# Editing a minibinder against urease subunit gamma

The target is urease subunit gamma from Blochmanniella pennsylvanica.

Target sequence: MKLLPREKDKLLLFTAALLAEKRRNRGLKLNYPEAIALISAVILEGAREGKSVAELMDVGKNVLTRDDVMIGVPEMITNVQVEATFSDGTKLVTVHDPII

Starting minibinder: GKSIKEILREEFEKGIKQAKEFEKETGVPSKFFYSPLINGVAKARNVSIEEAKEIFEEYLKEL

The two are predicted to dock like this:
């Protein structure tokens, strides 16, 4: 099977998000790359499900809490930006301060 | 005491290390995490994004 570069990046991101979610479910605190990967994947999946940009901005804020991540990570992640495909085109979703 | 430049370099070193370890585990290129790192450190240390980016890029060239 041969993947386009963007398809490869999505597969890697999804795999990274699965690892991050498994670690969270084990009670491990996530570092900042793990947190970004998980939030980003939730946004991509929401776009695939037909959620609007506005809905995804709210959904992205409800993926992780302070208790899910290592100390300092909420302040480190000021936004998460994900390019997602919607029925009416590709759009940039920016979630500000996703961990409060 | 440490200068602001030294503080930023220490923060960038830690963040780059985390991103590189994550790349080893997942294949996600570590460079995808550099912009969040720059933005986060700039905010935490009350430094402009432009100045933080310059210091980051300077540090990266030394590696």
């Amino acid at each position: 099977m041969k993947l386009l570069p963007r398809e490869k990046d999505k597969l890697l991101l999804f795999t990274a998000a699965l690892l991050a979610e498994k670690r969270r479910n084990r009670g491990l605190k996530l570092n900042y790359p793990e947190a970004i990967a998980l939030i980003s994947a939730v946004i991509l999946e929401g776009a695939r499900e037909g959620k609007s940009v506005a809905e995804l901005m709210d959904v992205g804020k409800n993926v992780l809490t302070r208790d899910d991540v290592m100390i300092g990570v909420p302040e480190m992640i000021t936004n998460v930006q994900v390019e997602a495909t919607f029925s009416d085109g590709t759009k940039l979703v920016t979630v500000h301060d996703p961990i409060i | 005491g440490k200068s602001i430049k030294e503080i930023l370099r220490e923060e960038f070193e830690k963040g780059i290390k985390q991103a590189k370890e994550f790349e080893k585990e997942t294949g996600v290129p570590s460079k995808f995490f550099y912009s969040p790192l720059i933005n986060g450190v700039a905010k935490a240390r009350n430094v402009s994004i432009e100045e933080a980016k310059e210091i980051f890029e300077e540090y990266l060239k030394e590696l």

Every structure and every effect on binding described here is computed, not measured.

## The helices facing target Y32

The first mutant, F32→N/L37→I, has much lower predicted affinity than its parent, the starting design. Both edits lie in binder helix 2, where F32 only grazes target D9 and L37 rests against target Y32 and M76. The mutant cannot be placed reliably on the target, and the two effects cannot be separated.

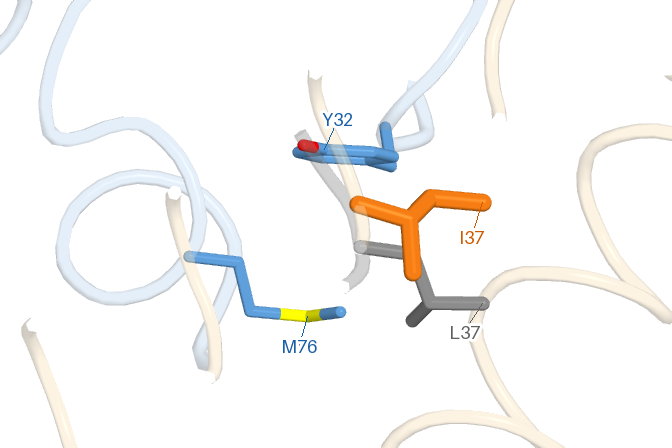
L37→I near target Y32 and M76, with the old side chain gray, the new one orange and target residues blue. Here and below, any dashes link polar atoms that lie close in one sampled model; the text counts only contacts that most of the models share.

E11→R, in helix 1, is predicted to be deleterious. Neither side chain holds a lasting contact with the target, but the binder changes around target Y32: G15 loses its backbone hydrogen bond to that residue, Q18 stops packing against it, and L37 gains a backbone hydrogen bond to it. The cost may therefore be indirect.

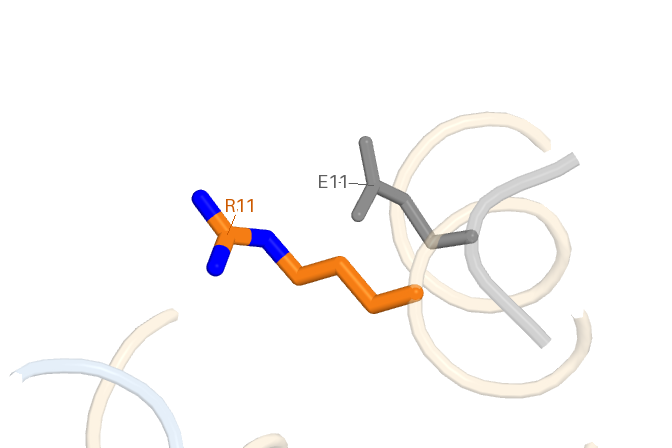
E11→R, with no target residue near enough to draw.

E25→Y/L37→Q is expected to be a far weaker binder. It yields no dependable pose. The edits remove a salt bridge from helix 1 to target R23 and put a polar amide where leucine met target Y32 and M76, and either change could be responsible.

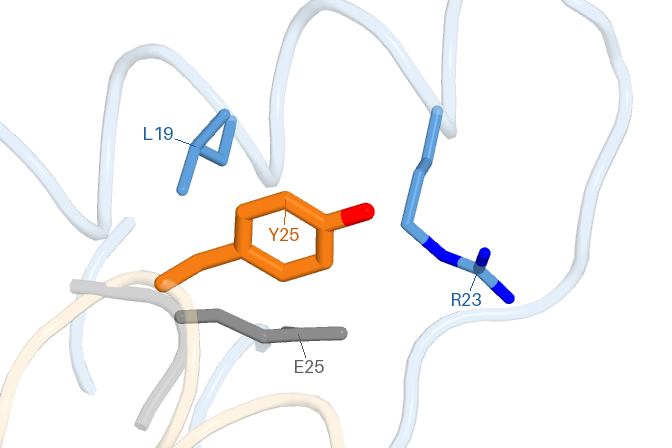
E25→Y beside target L19 and R23.

With S30→A, predicted affinity is higher, and this mutant becomes the parent. Neither serine nor alanine engages the target steadily, so contacts do not explain the gain. Alanine generally favors helices and may stabilize the beginning of helix 2.

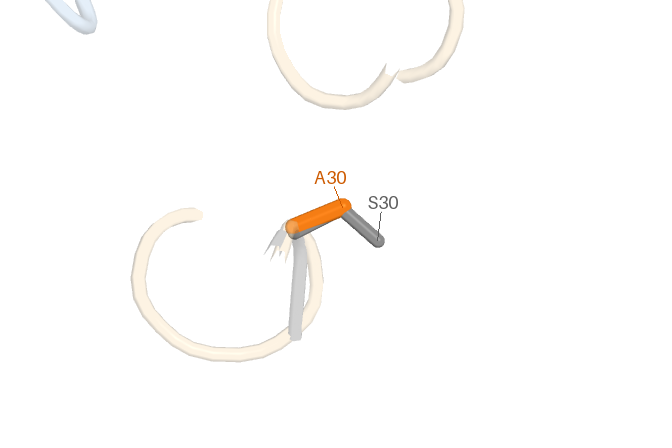
S30→A, with no target residue within drawing range.

F33→L is predicted to be strongly deleterious. Like phenylalanine, leucine lies against target Y32, P33 and I36, and the residue even adds a backbone hydrogen bond to target Y32. No partner is lost, but the broad aromatic ring may cover this hydrophobic patch better than a smaller, branched side chain.

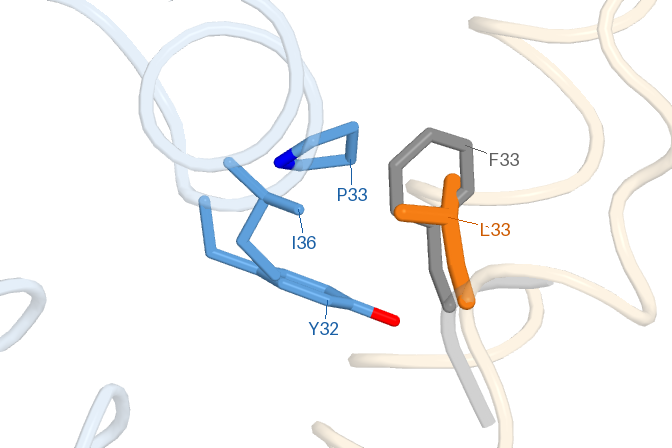
F33→L against target Y32, P33 and I36.

## Helix 2 and the neighboring face of helix 1

The F32→I mutant is expected to be a weaker binder than the parent. Isoleucine reaches target L12, where phenylalanine had no stable partner, and the pose moves. Binder K14 now meets target M76, Q18 hydrogen-bonds to the backbone of target Y32, and F22 reaches target L19. In exchange, binder G15 loses its hydrogen bond, Q18 leaves target P33 and F22 leaves target A37, apparently an unfavorable trade.

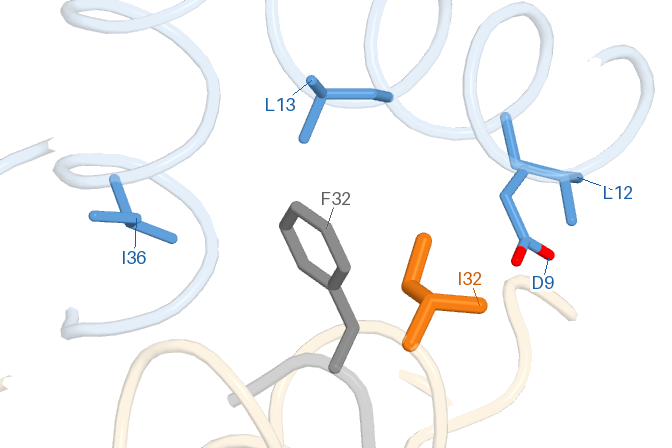
F32→I among target D9, L12, L13 and I36.

E11→R, now on the parent carrying A30, gives much lower predicted affinity. Arginine again finds no steady partner. Target Y32 exchanges its hydrogen bond with binder G15 for others with binder Q18, F33 and L37, while the packing of Q18 and F33 against it disappears. The new bonds seem not to make up for the lost packing.

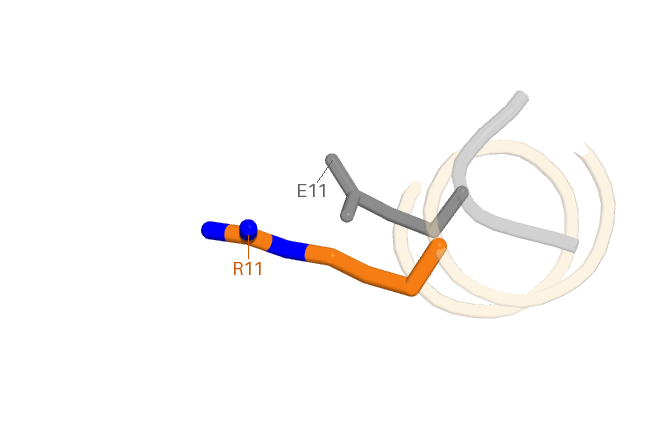
E11→R, too distant from the target for any of its residues to appear.

F33→G/G40→L is predicted to be highly deleterious, and no convincing complex emerges. One edit strips the ring from the patch at target Y32, P33 and I36. The other adds bulk where glycine skims target E75, M76 and T78. A cavity, crowding or both could be the cause.

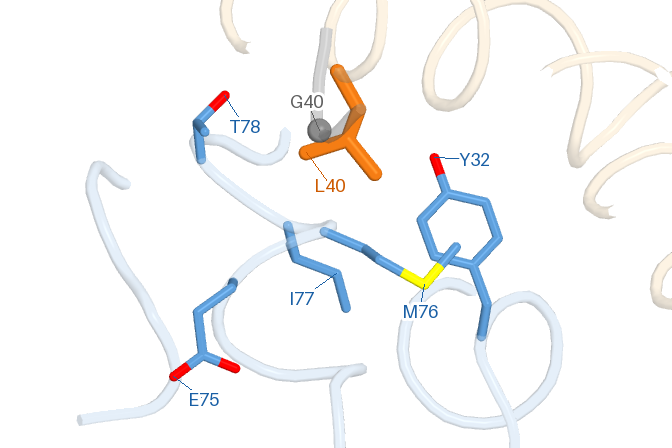
G40→L near target Y32, E75, M76 and T78.

Predicted affinity is far lower for F33→L/K43→Y. Its placement on the target is uncertain. In the parent, K43 of helix 2 lies against target T78 and forms a salt bridge with target D97, which tyrosine cannot do. Since F33→L is already very costly alone, the effect of tyrosine remains unknown.

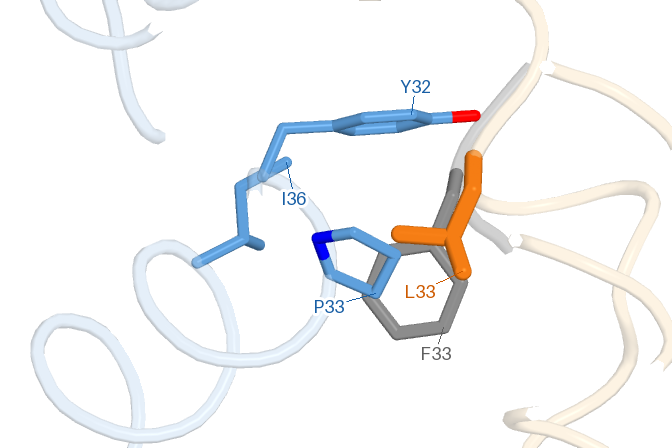
F33→L at the patch formed by target Y32, P33 and I36.

L37→M is expected to make a much weaker binder. Methionine keeps leucine's packing against target Y32, and both it and binder F33 gain backbone hydrogen bonds to that residue. However, binder G15 and Q18 lose their hold on target Y32, and binder P36 leaves target I36. Leucine's shape, beyond its hydrophobicity, may help seat both helices.

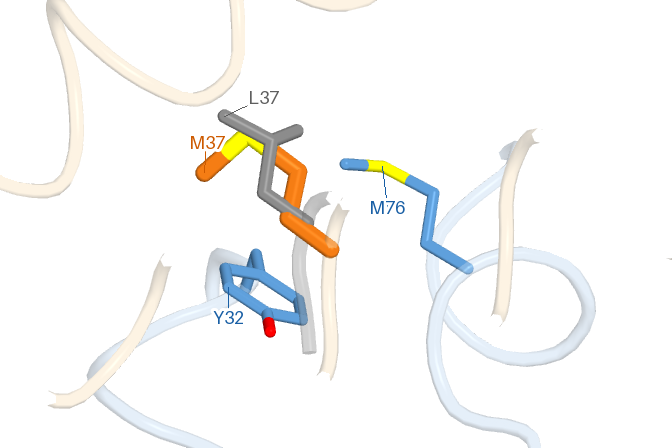
L37→M next to target Y32 and M76.

E11→R/F32→I is predicted to be beneficial, and both edits pass into the new parent. The pose shifts, with I32 against target L12 and R11 now lying against target E75. Binder P29 also reaches target L12, while G15, Q18 and F22 trade contacts much as they do with F32→I alone. Each edit by itself lowers predicted affinity on the same parent, so the gain belongs to the pair. Perhaps the shift brought by isoleucine puts arginine within reach of the acidic E75 on the target.

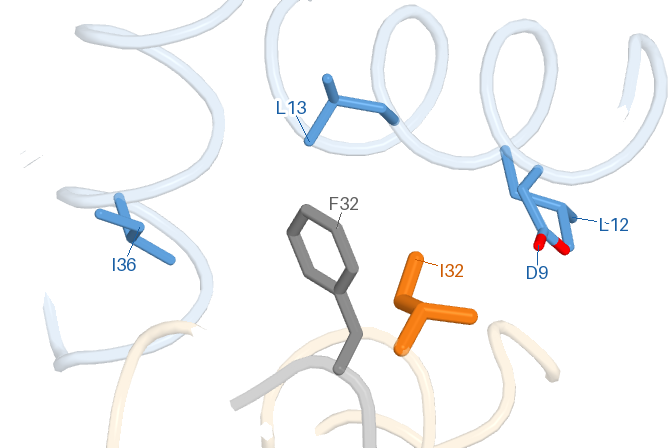
F32→I with target D9, L12, L13 and I36 around it.

## The two ends of helix 2

For P36→A/K43→V, predicted affinity is much lower. Alanine keeps proline's contact with target I36, and valine keeps the one lysine makes with target N79 in this pose. Binder R11 gains a hydrogen bond to the backbone of target E75, but F33 comes away from target Y32 and L37 from target M76. Looser central packing may explain the result, though neither edit can be singled out.

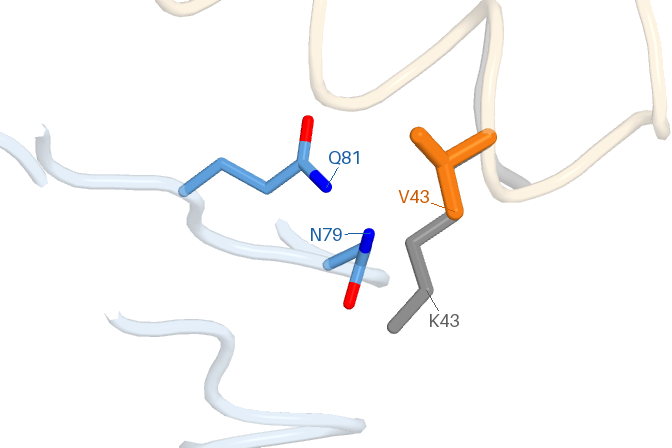
K43→V near target N79 and Q81, with the old binder laid onto the new pose.

I32→R is expected to be a far weaker binder. Arginine gives up isoleucine's packing on target L12 and only brushes target D9, despite their opposite charges. Binder Q18 gains target P33 and V28 gains target L12, but R11, F22 and P29 lose target E75, L19 and L12, respectively. This pose seems to rely on a compact nonpolar side chain here.

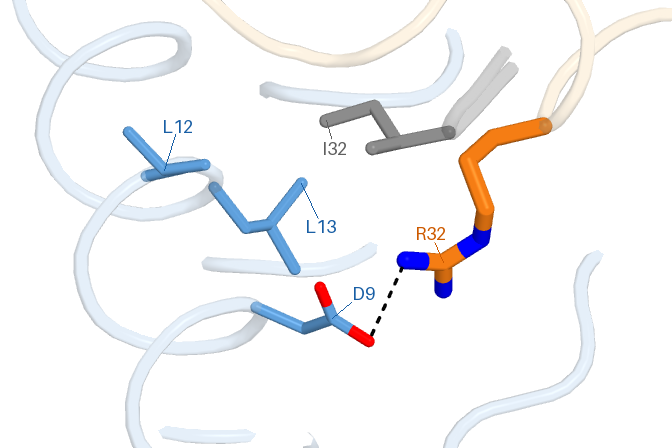
I32→R facing target D9, L12 and L13.

K43→T is predicted to be neutral, so the parent keeps lysine. Threonine preserves the packing against target N79 and adds a hydrogen bond to it. A positive charge here appears dispensable in this pose.

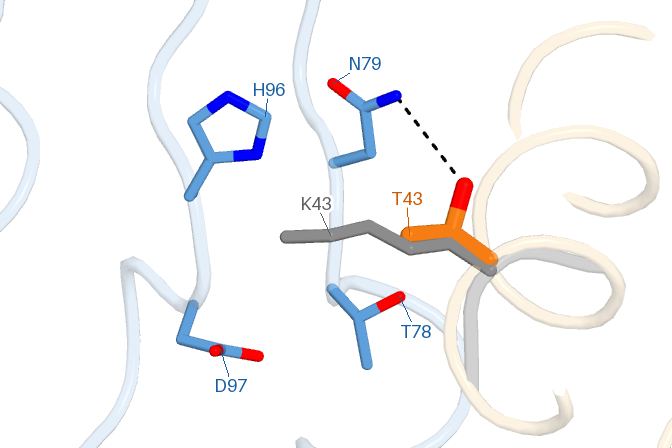
K43→T near target T78, N79, H96 and D97.

Predicted affinity is far higher with V41→I, which becomes the parent. Valine makes only glancing contact with target E75 and M76, and isoleucine has no consistent target partner. Binder F12 now packs against target M76, while L37 loses that contact and its backbone hydrogen bond to target Y32, and G40 loses one to target T78. The contacts offer no clear explanation, though the extra carbon might adjust how the binder's helices fit together.

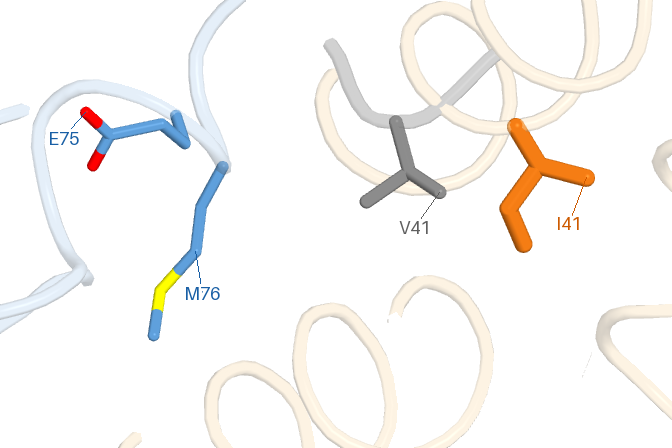
V41→I near target E75 and M76.

## The rim from target L19 to N79

T26→I/F33→L is predicted to be severely deleterious. At the end of helix 1, isoleucine packs against target L19, which threonine hardly reached. Leucine retains target P33, I36 and the backbone hydrogen bond to target Y32, but no longer packs against that tyrosine. The outcome matches F33→L alone and leaves the value of T26→I open.

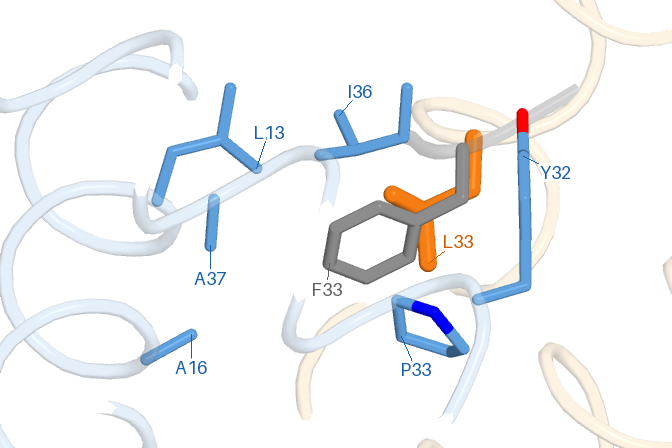
F33→L surrounded by target residues including Y32, P33 and I36.

The E25→K mutant has much lower predicted affinity. Glutamate's salt bridge with target R23 is gone, lysine finds no replacement, and binder F22 slips off target L19. A positive charge facing arginine probably disfavors this edge of the interface.

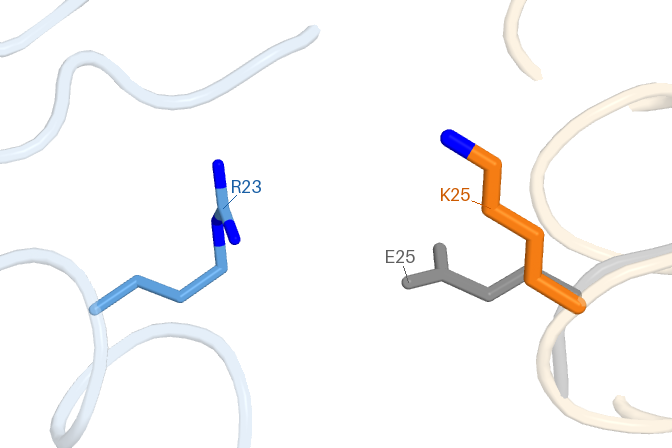
E25→K opposite target R23.

N39→T is predicted to be neutral and is not kept. Asparagine in helix 2 only skirts target N79 and Q81, whereas threonine packs against target N79. As with K43→T, added contact with this polar strand brings no clear benefit.

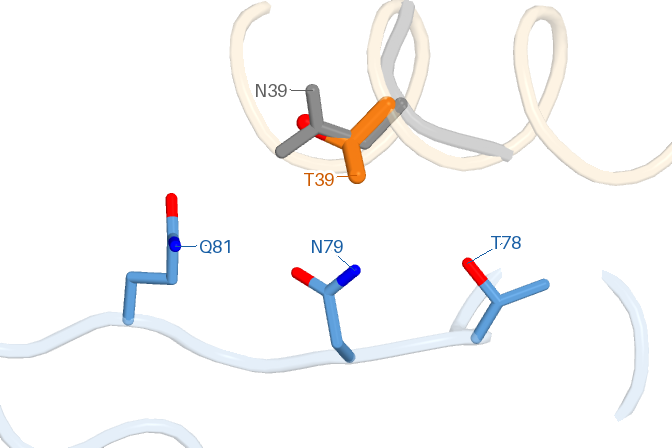
N39→T beside target T78, N79 and Q81.

## What the predictions favor

The best design carries E11→R/S30→A/F32→I/V41→I. It is expected to be a much stronger binder than the starting design, and its interface is modelled with confidence.

Final sequence: GKSIKEILRERFEKGIKQAKEFEKETGVPAKIFYSPLINGIAKARNVSIEEAKEIFEEYLKEL

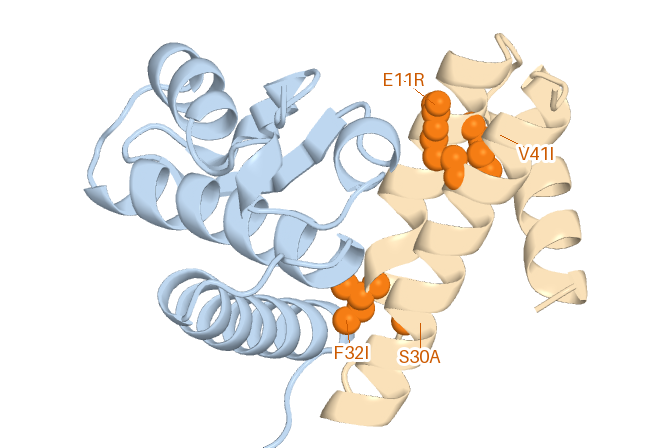
The whole final complex, with the target pale blue, the binder pale orange and side chains that differ from the start as orange spheres.

The predictions favor hydrophobic coverage of target Y32, P33 and I36, supplied by the binder's aromatic F33 with L37 and P36 alongside. Binder Q18 also engages target Y32, and F22 spans target A16, L19, P33 and E34, although neither is varied here.

On one flank, the models favor an acidic side chain at binder position 25 for target R23, and isoleucine at binder position 32, joining V28 and P29 on target L12. On the other, binder R11, F12 and K14 gather on target M76, with R11 also against target E75. R11 and I32 are favored only as a pair. Binder A30 and I41 help without steady target contacts, and binder positions 39 and 43 each tolerate threonine.

The predictions argue against shrinking binder F33, replacing L37 even with methionine, or placing a positive charge at binder position 25 or 32. They also give little reason to add hydrogen bonds at the expense of the packing around target Y32.